Mutations in a nanobody against a superfamily II helicase

The target is a superfamily II DNA or RNA helicase from Eubacteriales, possibly a single domain of it.

Target sequence: MIISENDKIQDIISGLETAYIDSNINSNLAYRPEFISNDYKKGKKVLVSIENELRKCDEFSISVAFITMSGITPLLQILKELEEKNIPGKILTTNYLNFSEPEALSKLSELKNIELKMFCTNDTTGGFHTKGYIFREQEIYKIIIGSSNMTLSAITKNREWNTKIVSTSQGKMANEILEECDIEIDKGYIKEVIYRCGR

Starting nanobody, numbered sequentially rather than by an antibody scheme: QVKLEESGGGLVQAGGSLRLSCAASGSTDDIIGMGWFRQAPGKEREFVADIIFESGNTYYADSVKGRFTIYRDNYKNTVYLQMNSLKPEDTAVYYCNAADDLKAQAYWGQGTQVTVSS

A model of the two together, with the target as the first chain:
């Protein structure tokens, strides 16, 4: 039996079109992985992708090393709208070198729909460096993973490289990412976000 | 990569003042902020102060709030720590640090000794 070159090519094409995200769904162009970056000439910003997914989601999880006030400011209106709709969210960040701003964390903690946790490390040890944004819309998971922390520069201006993956709970890669996110959230300390401000 | 060079440490009497400097060189475009930690003999390294470049916001440990001021000179890629009303408890090696937003990498200076005599 001779396996033709066309059979190998078709297998590769099929894999690319499905992105190997969900073996039970015939994927199409609407579900393929996307590259998300800040591209001023094309008017593309990572911020816009995050905003669009937040507006559509039924729940969200965000895991980033740094959160700044200027990074969340463009998202505050959308997050308030999600609070009014009781859309649940989880946010994990770190106290790594204390560069996540207490003011930003305080603003996020005021939102009743958001479970905010901090992964606390010794300042001299390595830290938590994931940068992931997970959005669920019904049965569909949209996952943005890559280089962008929740800082203004990272979501609007810096050369950031992120991949958007679309999957369901049956996708192997999505399940692995979701499991890792849950493990990291479970390792986060349950601390008051403003623990250094004397609550 | 990023290189941090500290200066300005020394010996001072209680109630005196010192200004520490930290100059950053190299690939500094992605630095989210710079700050200071200190380590006294037999103690763990502790946070002192930092400044977030995007906002200019500054943050201080409770033990130094009101006495220390951190600020940045954007033209020289230099961060300063003005230390006033120094106490013997402020005696430590002071380390400048910086965090790279993109590479998730921390950079540390070599440390500068501050000694406050009673």
């Amino acid at each position: 039996m001779i396996i033709s070159e066309n059979d190998k090519i078709q297998d590769i094409i099929s894999g690319l079109e499905t992105a190997y995200i969900d073996s039970n769904i015939n994927s199409n162009l609407a579900y393929r992985p996307e590259f998300i970056s800040n591209d001023y000439k094309k008017g593309k910003k990572v911020l816009v992708s995050i905003e669009n997914e937040l507006r559509k989601c039924d729940e969200f999880s965000i895991s980033v090393a740094f959160i700044t006030m200027s990074g969340i400011t463009p998202l505050l209106q959308i997050l308030k709208e999600l609070e009014e709709k009781n859309i649940p969210g989880k946010i994990l960040t770190t106290n790594y070198l204390n560069f996540s701003e207490p003011e930003a964390l305080s603003k996020l903690s005021e939102l009743k729909n958001i479970e905010l946790k901090m992964f606390c490390t010794n300042d001299t040890t390595g830290g938590f460096h994931t940068k992931g944004y997970i959005f669920r819309e019904q049965e569909i998971y949209k996952i943005i993973i890559g280089s962008s922390n929740m800082t203004l520069s990272a979501i609007t201006k810096n050369r950031e490289w992120n991949t958007k993956i679309v999957s369901t709970s049956q996708g192997k890669m999505a399940n692995e990412i979701l499991e890792e996110c849950d493990i990291e959230i479970d390792k986060g300390y349950i601390k008051e976000v403003i623990y250094r401000c004397g609550r | 990569q990023v290189k941090l060079e500290e200066s300005g440490g020394g010996l001072v009497q209680a109630g005196g003042s010192l200004r520490l400097s930290c100059a950053a060189s190299g690939s500094t475009d992605d630095i989210i902020g710079m700050g200071w930690f200190r380590q006294a003999p037999g103690k763990e390294r502790e946070f002192v102060a930092d400044i977030i470049f995007e906002s200019g916001n500054t943050y201080y440990a409770d033990s130094v709030k009101g006495r220390f001021t951190i600020y940045r000179d954007n033209y020289k890629n230099t961060v300063y720590l003005q230390m006033n009303s120094l106490k013997p408890e402020d005696t430590a090696v002071y380390y400048c640090n910086a965090a790279d937003d993109l590479k998730a990498q921390a950079y540390w200076g070599q440390g500068t000794q501050v000694t406050v005599s009673s």

All structures here, and all verdicts on whether a mutation strengthens, weakens or preserves binding, are computed rather than measured.

The first design changes E to T at position 54, in the nanobody's CDR2, and is predicted to bind worse. The glutamate hydrogen bonds to target T68, S70 and S153 and to the backbone of L152 and S153, while resting against L152. Threonine is probably too short to span this network, although the mutant cannot be placed reliably on the target. The starting sequence remains the incumbent, the best design so far.

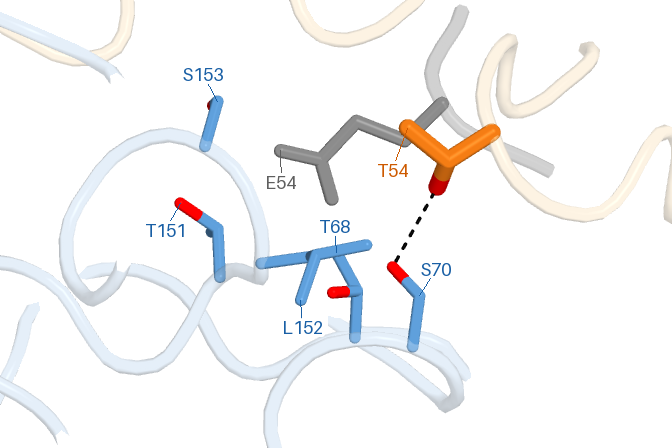
E to T at position 54, with the old side chain in gray, the new one in orange, and target T68, S70, L152 and S153 in blue. These views use one predicted model apiece and draw its polar contacts as dashes; the text goes by what most predictions agree on, which may be fewer bonds.

Mutating Y to L at position 59, also in CDR2, is predicted to impair binding. The tyrosine hydrogen bonds to target E101 and lies against E101 and P102. There is no dependable model of the leucine complex, but losing both the hydroxyl and the flat ring is a plausible cause.

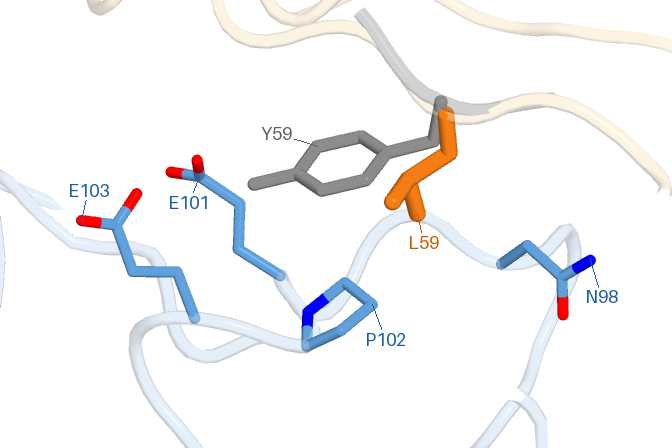
Y to L at position 59, with the variant laid onto the earlier design's pose, beside target E101, P102 and E103.

I to T at position 52 is computed to be unfavorable. This CDR2 isoleucine sits against target F99 and E101. Threonine keeps the branched shape but is smaller and more polar, so it presumably covers the phenylalanine less well; its actual contacts are uncertain.

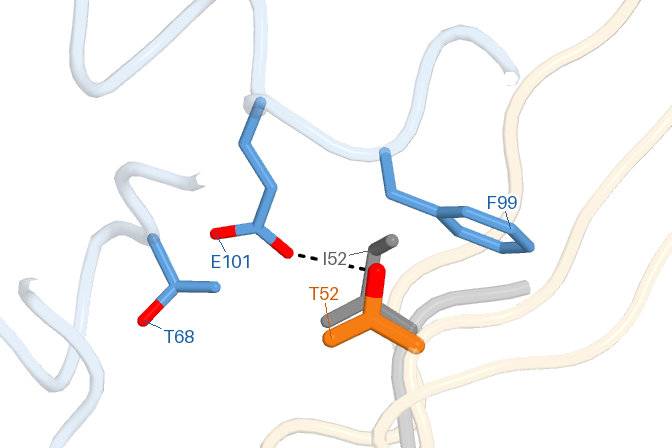
I to T at position 52, with target T68, F99 and E101.

With S to R at position 55, predicted binding is about the same. The CDR2 serine only grazes target E101, and the arginine leans on target S70. One might expect a salt bridge with that glutamate, but none appears, and the mutation is not kept.

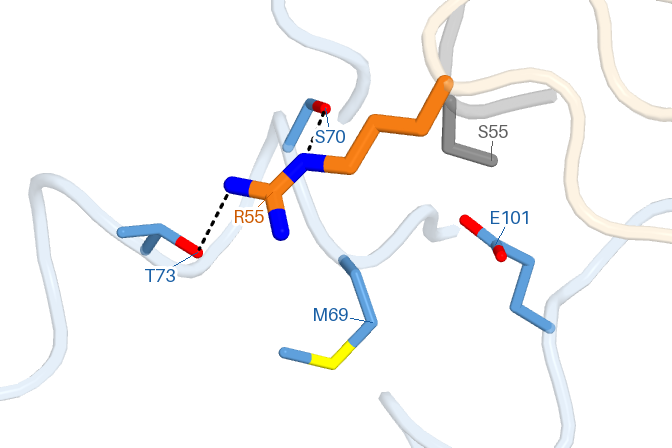
S to R at position 55, near target M69, S70, T73 and E101.

In CDR3, L to K at position 102 gives a design predicted to bind worse. The leucine makes only glancing contact with target K131, S147, R159 and E160, and no trustworthy binding arrangement emerges for the lysine. A positive charge may be unwelcome so near the target's K131 and R159.

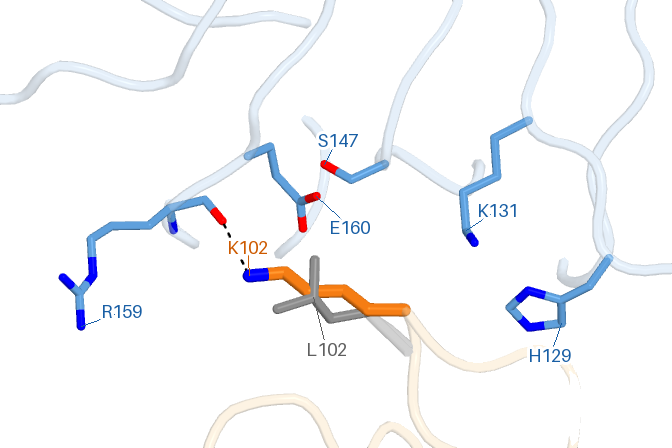
L to K at position 102, among target K131, S147, R159 and E160.

A to N at position 104, also in CDR3, is predicted to improve binding. The alanine simply rests on target H129. The asparagine keeps that contact, reaches target A65, and hydrogen bonds to target N149 and the backbone of F128. Nearby, nanobody D101 gains a backbone hydrogen bond to target K131 and packs against target N149. The amide seems to engage polar groups that a methyl cannot, and this design becomes the incumbent.

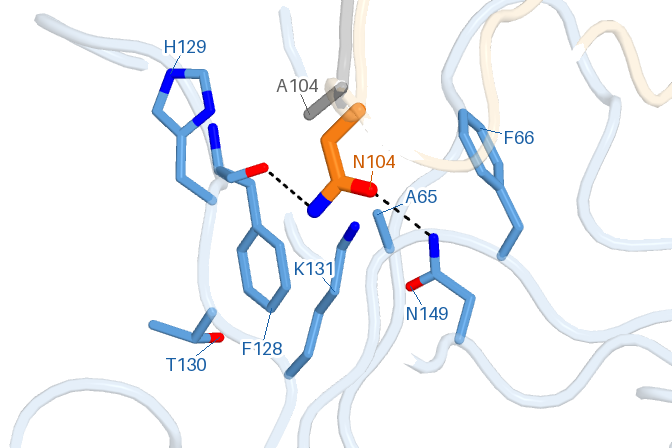
A to N at position 104, with target A65, F128, H129 and N149.

Changing L to W at position 102 is computed to be roughly neutral. In the incumbent, this residue hydrogen bonds through its backbone to target K131. Tryptophan preserves the bond and adds contact with target S147, to no evident benefit. Since a much larger side chain fits, the earlier trouble with lysine looks more like charge than size. Leucine stays.

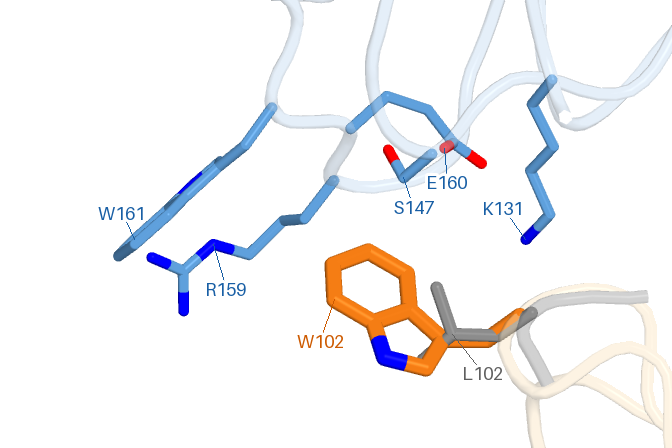
L to W at position 102, with target K131, S147, R159 and E160.

G to I at position 35, in CDR1, is predicted to impair binding. The glycine lies just within reach of target F99, and the mutant complex is too uncertain to inspect. A branched side chain may crowd either that phenylalanine or the nanobody's own neighboring residues.

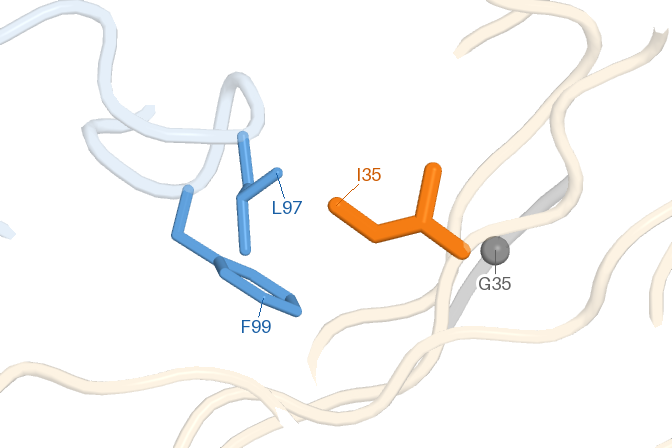
G to I at position 35, beside target L97 and F99.

N to S at position 104 leaves predicted binding essentially unchanged. Serine gives up target A65 and the F128 backbone, but still touches H129, still hydrogen bonds to N149, and adds a bond to K131. Elsewhere, nanobody D101 loses its backbone bond to target K131, and nanobody N97 gains contact with target F99. The bond to target N149, shared by serine and asparagine but absent with alanine, may be what matters. The incumbent keeps asparagine.

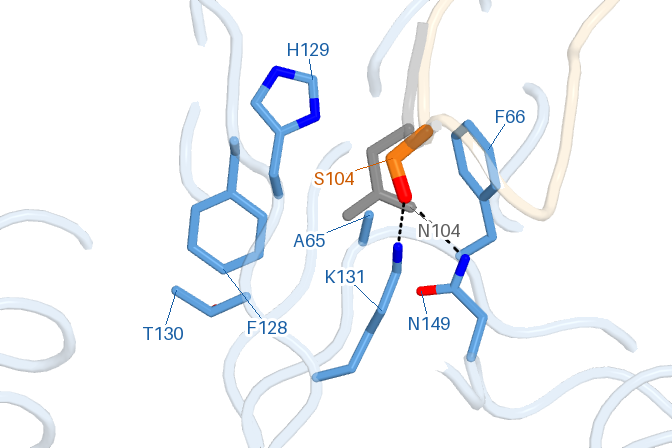
N to S at position 104, with target A65, F128, H129, K131 and N149.

The design carrying E to Y at position 54 is predicted to bind worse. Tyrosine stays against target L152 and both contacts and hydrogen bonds to target K157, but it forfeits the glutamate's bonds to target T68, S153 and the backbone of L152 and S153. Nanobody D30 also ends up near the like-charged target E160. Taken with the threonine result, this suggests that a hydroxyl cannot replace a carboxylate in a site so rich in hydrogen bond donors.

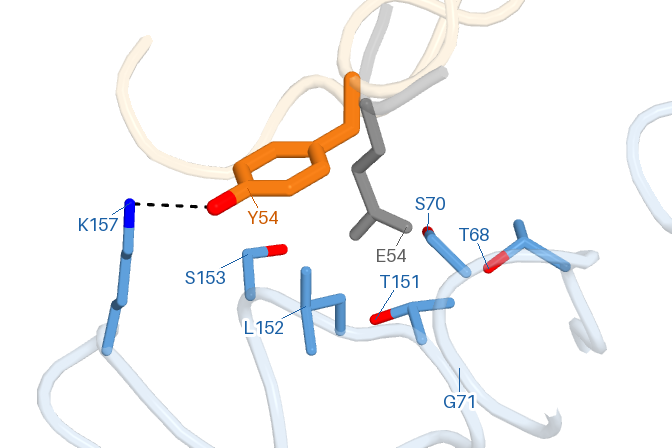
E to Y at position 54, with target T68, L152, S153 and K157.

Replacing I with T at position 32, in CDR1, is computed to be unfavorable. The isoleucine packs against target F66, whereas threonine only brushes F66, T68 and T151. The likely cost is the loss of nonpolar contact with the aromatic ring.

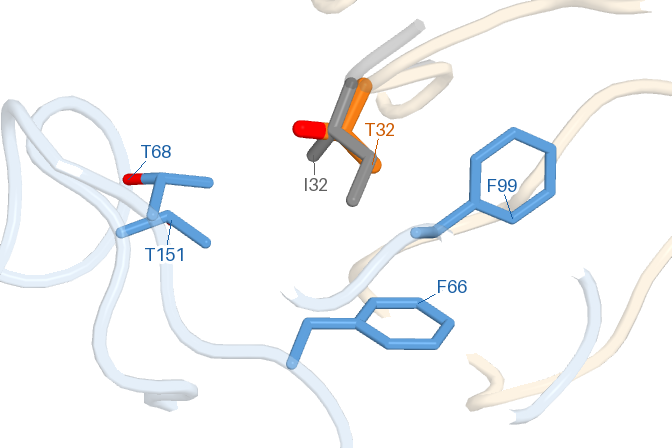
I to T at position 32, facing target F66, T68, F99 and T151.

D to T at position 100, in CDR3, yields a design predicted to bind far worse. The contacts do not explain this, since the aspartate scarcely meets target F66 and the mutant has no reliable placement. The aspartate might help shape the loop that presents nanobody D101 and N104, but that is conjecture.

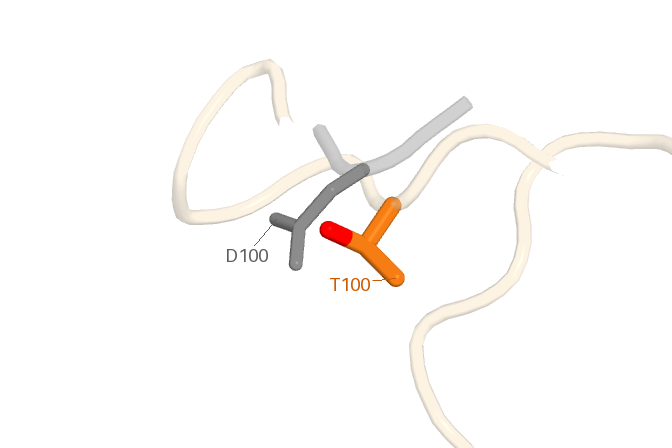
D to T at position 100, with no target residue close enough to be drawn.

A to Y at position 98 makes little difference to predicted binding. Despite its bulk, the tyrosine has only the marginal contact with target L97 and F99 that the alanine has. This CDR3 side chain may point away from the interface, and the alanine is retained.

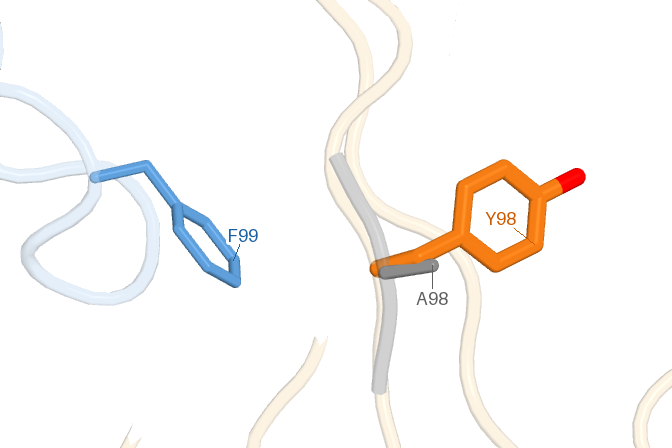
A to Y at position 98, with target F99.

S to N at position 55 is computed to be favorable. Where serine hardly reaches target S70 and E101, asparagine hydrogen bonds to both. Nanobody I32 and E54 also settle against target T68, while nanobody N57 loses its bond to target E103 and nanobody D101 its packing with target N149. An amide can both donate and accept, and this one appears to have the length to bridge a gap that neither serine nor arginine bridges. The design is the new incumbent.

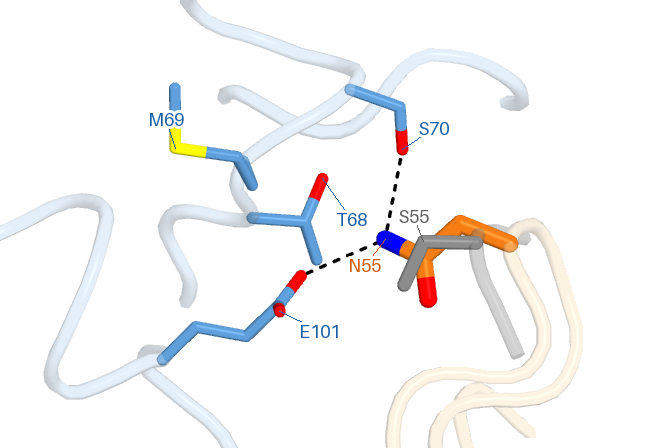
S to N at position 55, with target T68, M69, S70 and E101.

With A to G at position 106, in CDR3, the nanobody is predicted to bind better. The alanine's contact with target L97 gives way to a hydrogen bond from the glycine backbone to target Y96, and nanobody N104 no longer rests on target H129. Removing the methyl probably lets the main chain approach or turn enough to make the new bond. The glycine is carried forward.

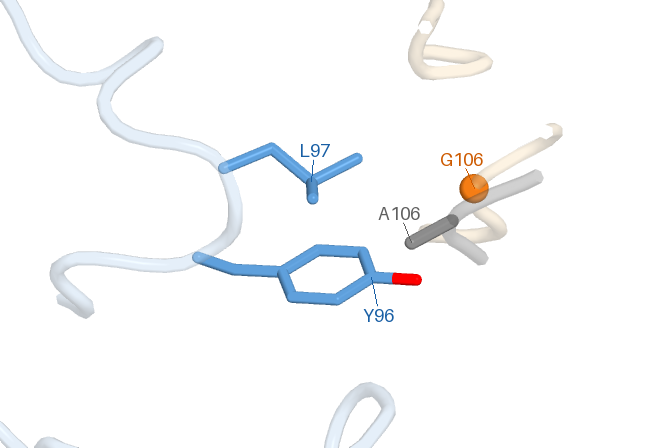
A to G at position 106, beside target Y96 and L97.

Mutating N to V at position 97, at the base of CDR3, is predicted to improve binding. The asparagine only skims target L97 and F99, while valine packs against both. A compact hydrophobic side chain presumably suits these nonpolar partners better than an amide, which is costly to take out of water. Valine joins the incumbent.

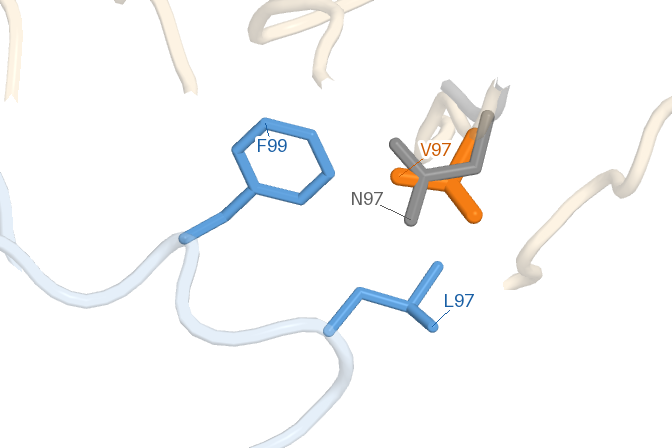
N to V at position 97, with target L97 and F99.

A to L at position 99 is predicted to impair binding. The CDR3 alanine fits against target F66 and F99. Leucine keeps both and reaches target Y96, and nanobody N104 gains contact with F66. However, nanobody I32 comes off target F66, nanobody V97 off target F99, and nanobody Y59 off target E103. The larger side chain seems to act as a wedge, making its own contacts at the expense of others.

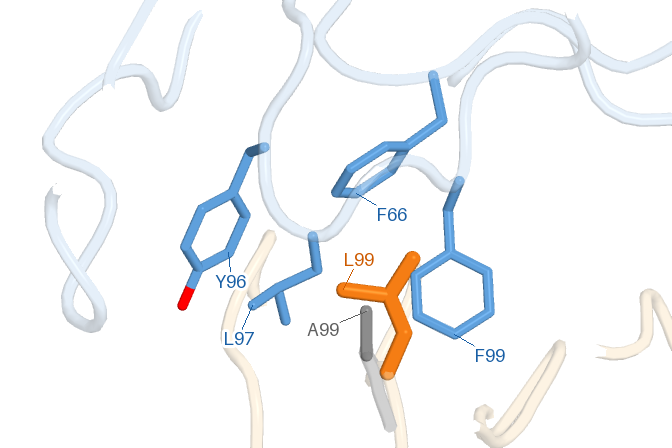
A to L at position 99, among target F66, Y96, L97 and F99.

D to N at position 50, in CDR2, is computed to be about neutral. Both residues lie against target F99, and the asparagine adds a hydrogen bond to the backbone of target N98. Their shared shape may count for more than either the charge or the extra bond, and the incumbent stands.

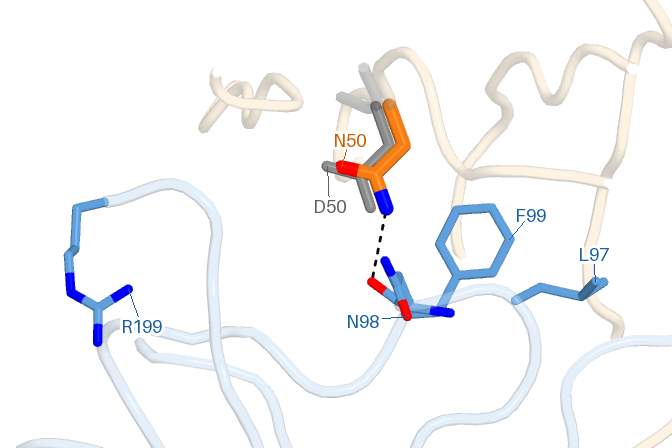
D to N at position 50, with target L97, N98, F99 and R199.

The best design overall combines S to N at position 55, N to V at position 97, A to N at position 104 and A to G at position 106. It is predicted to bind far better than the starting nanobody, and its interface is modelled with confidence.

Final sequence: QVKLEESGGGLVQAGGSLRLSCAASGSTDDIIGMGWFRQAPGKEREFVADIIFENGNTYYADSVKGRFTIYRDNYKNTVYLQMNSLKPEDTAVYYCVAADDLKNQGYWGQGTQVTVSS

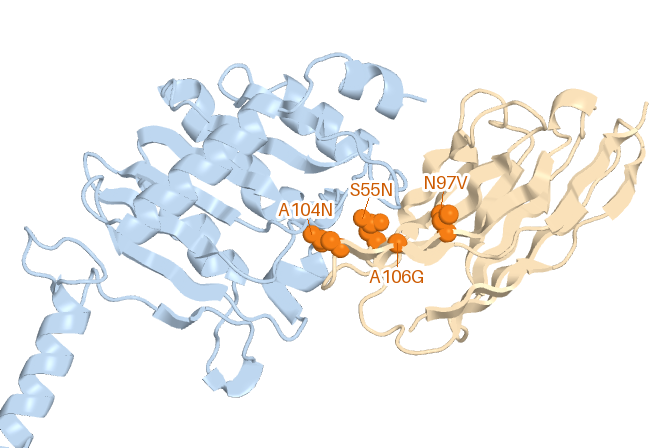
The whole final complex, with the target in pale blue, the nanobody in pale orange, and the side chains that differ from the start as orange spheres.

Against this target, the predictions favor closely fitted nonpolar contact with its loop residues F66, L97 and F99. On the nanobody, that means isoleucine at 32, valine at 97 and a small alanine at 99, with framework F37 and W108 covering target L97. Isoleucine is also preferred to threonine at nanobody position 52, next to target F99 and E101.

Around this patch, they favor polar side chains of suitable reach. In CDR2, these are a glutamate at 54 for the hydroxyls and backbone around target T68, S70, L152 and S153, an asparagine at 55 linking target S70 and E101, and a tyrosine at 59 against target E101 and P102. In CDR3, they favor asparagine or serine at 104 to hydrogen bond with target N149, and a glycine at 106 whose backbone meets target Y96. Nanobody N57 and D101 also make hydrogen bonds across the interface, though neither is tested by mutation.

The predictions argue against added bulk at nanobody positions 35 and 99, a lysine at 102, and threonine in place of D100, even though that aspartate has so little contact with the target. Positions 50 and 98 tolerate the substitutions tried, as does 102 with tryptophan. An added contact alone does not guarantee better predicted binding, especially when making it displaces contacts already there.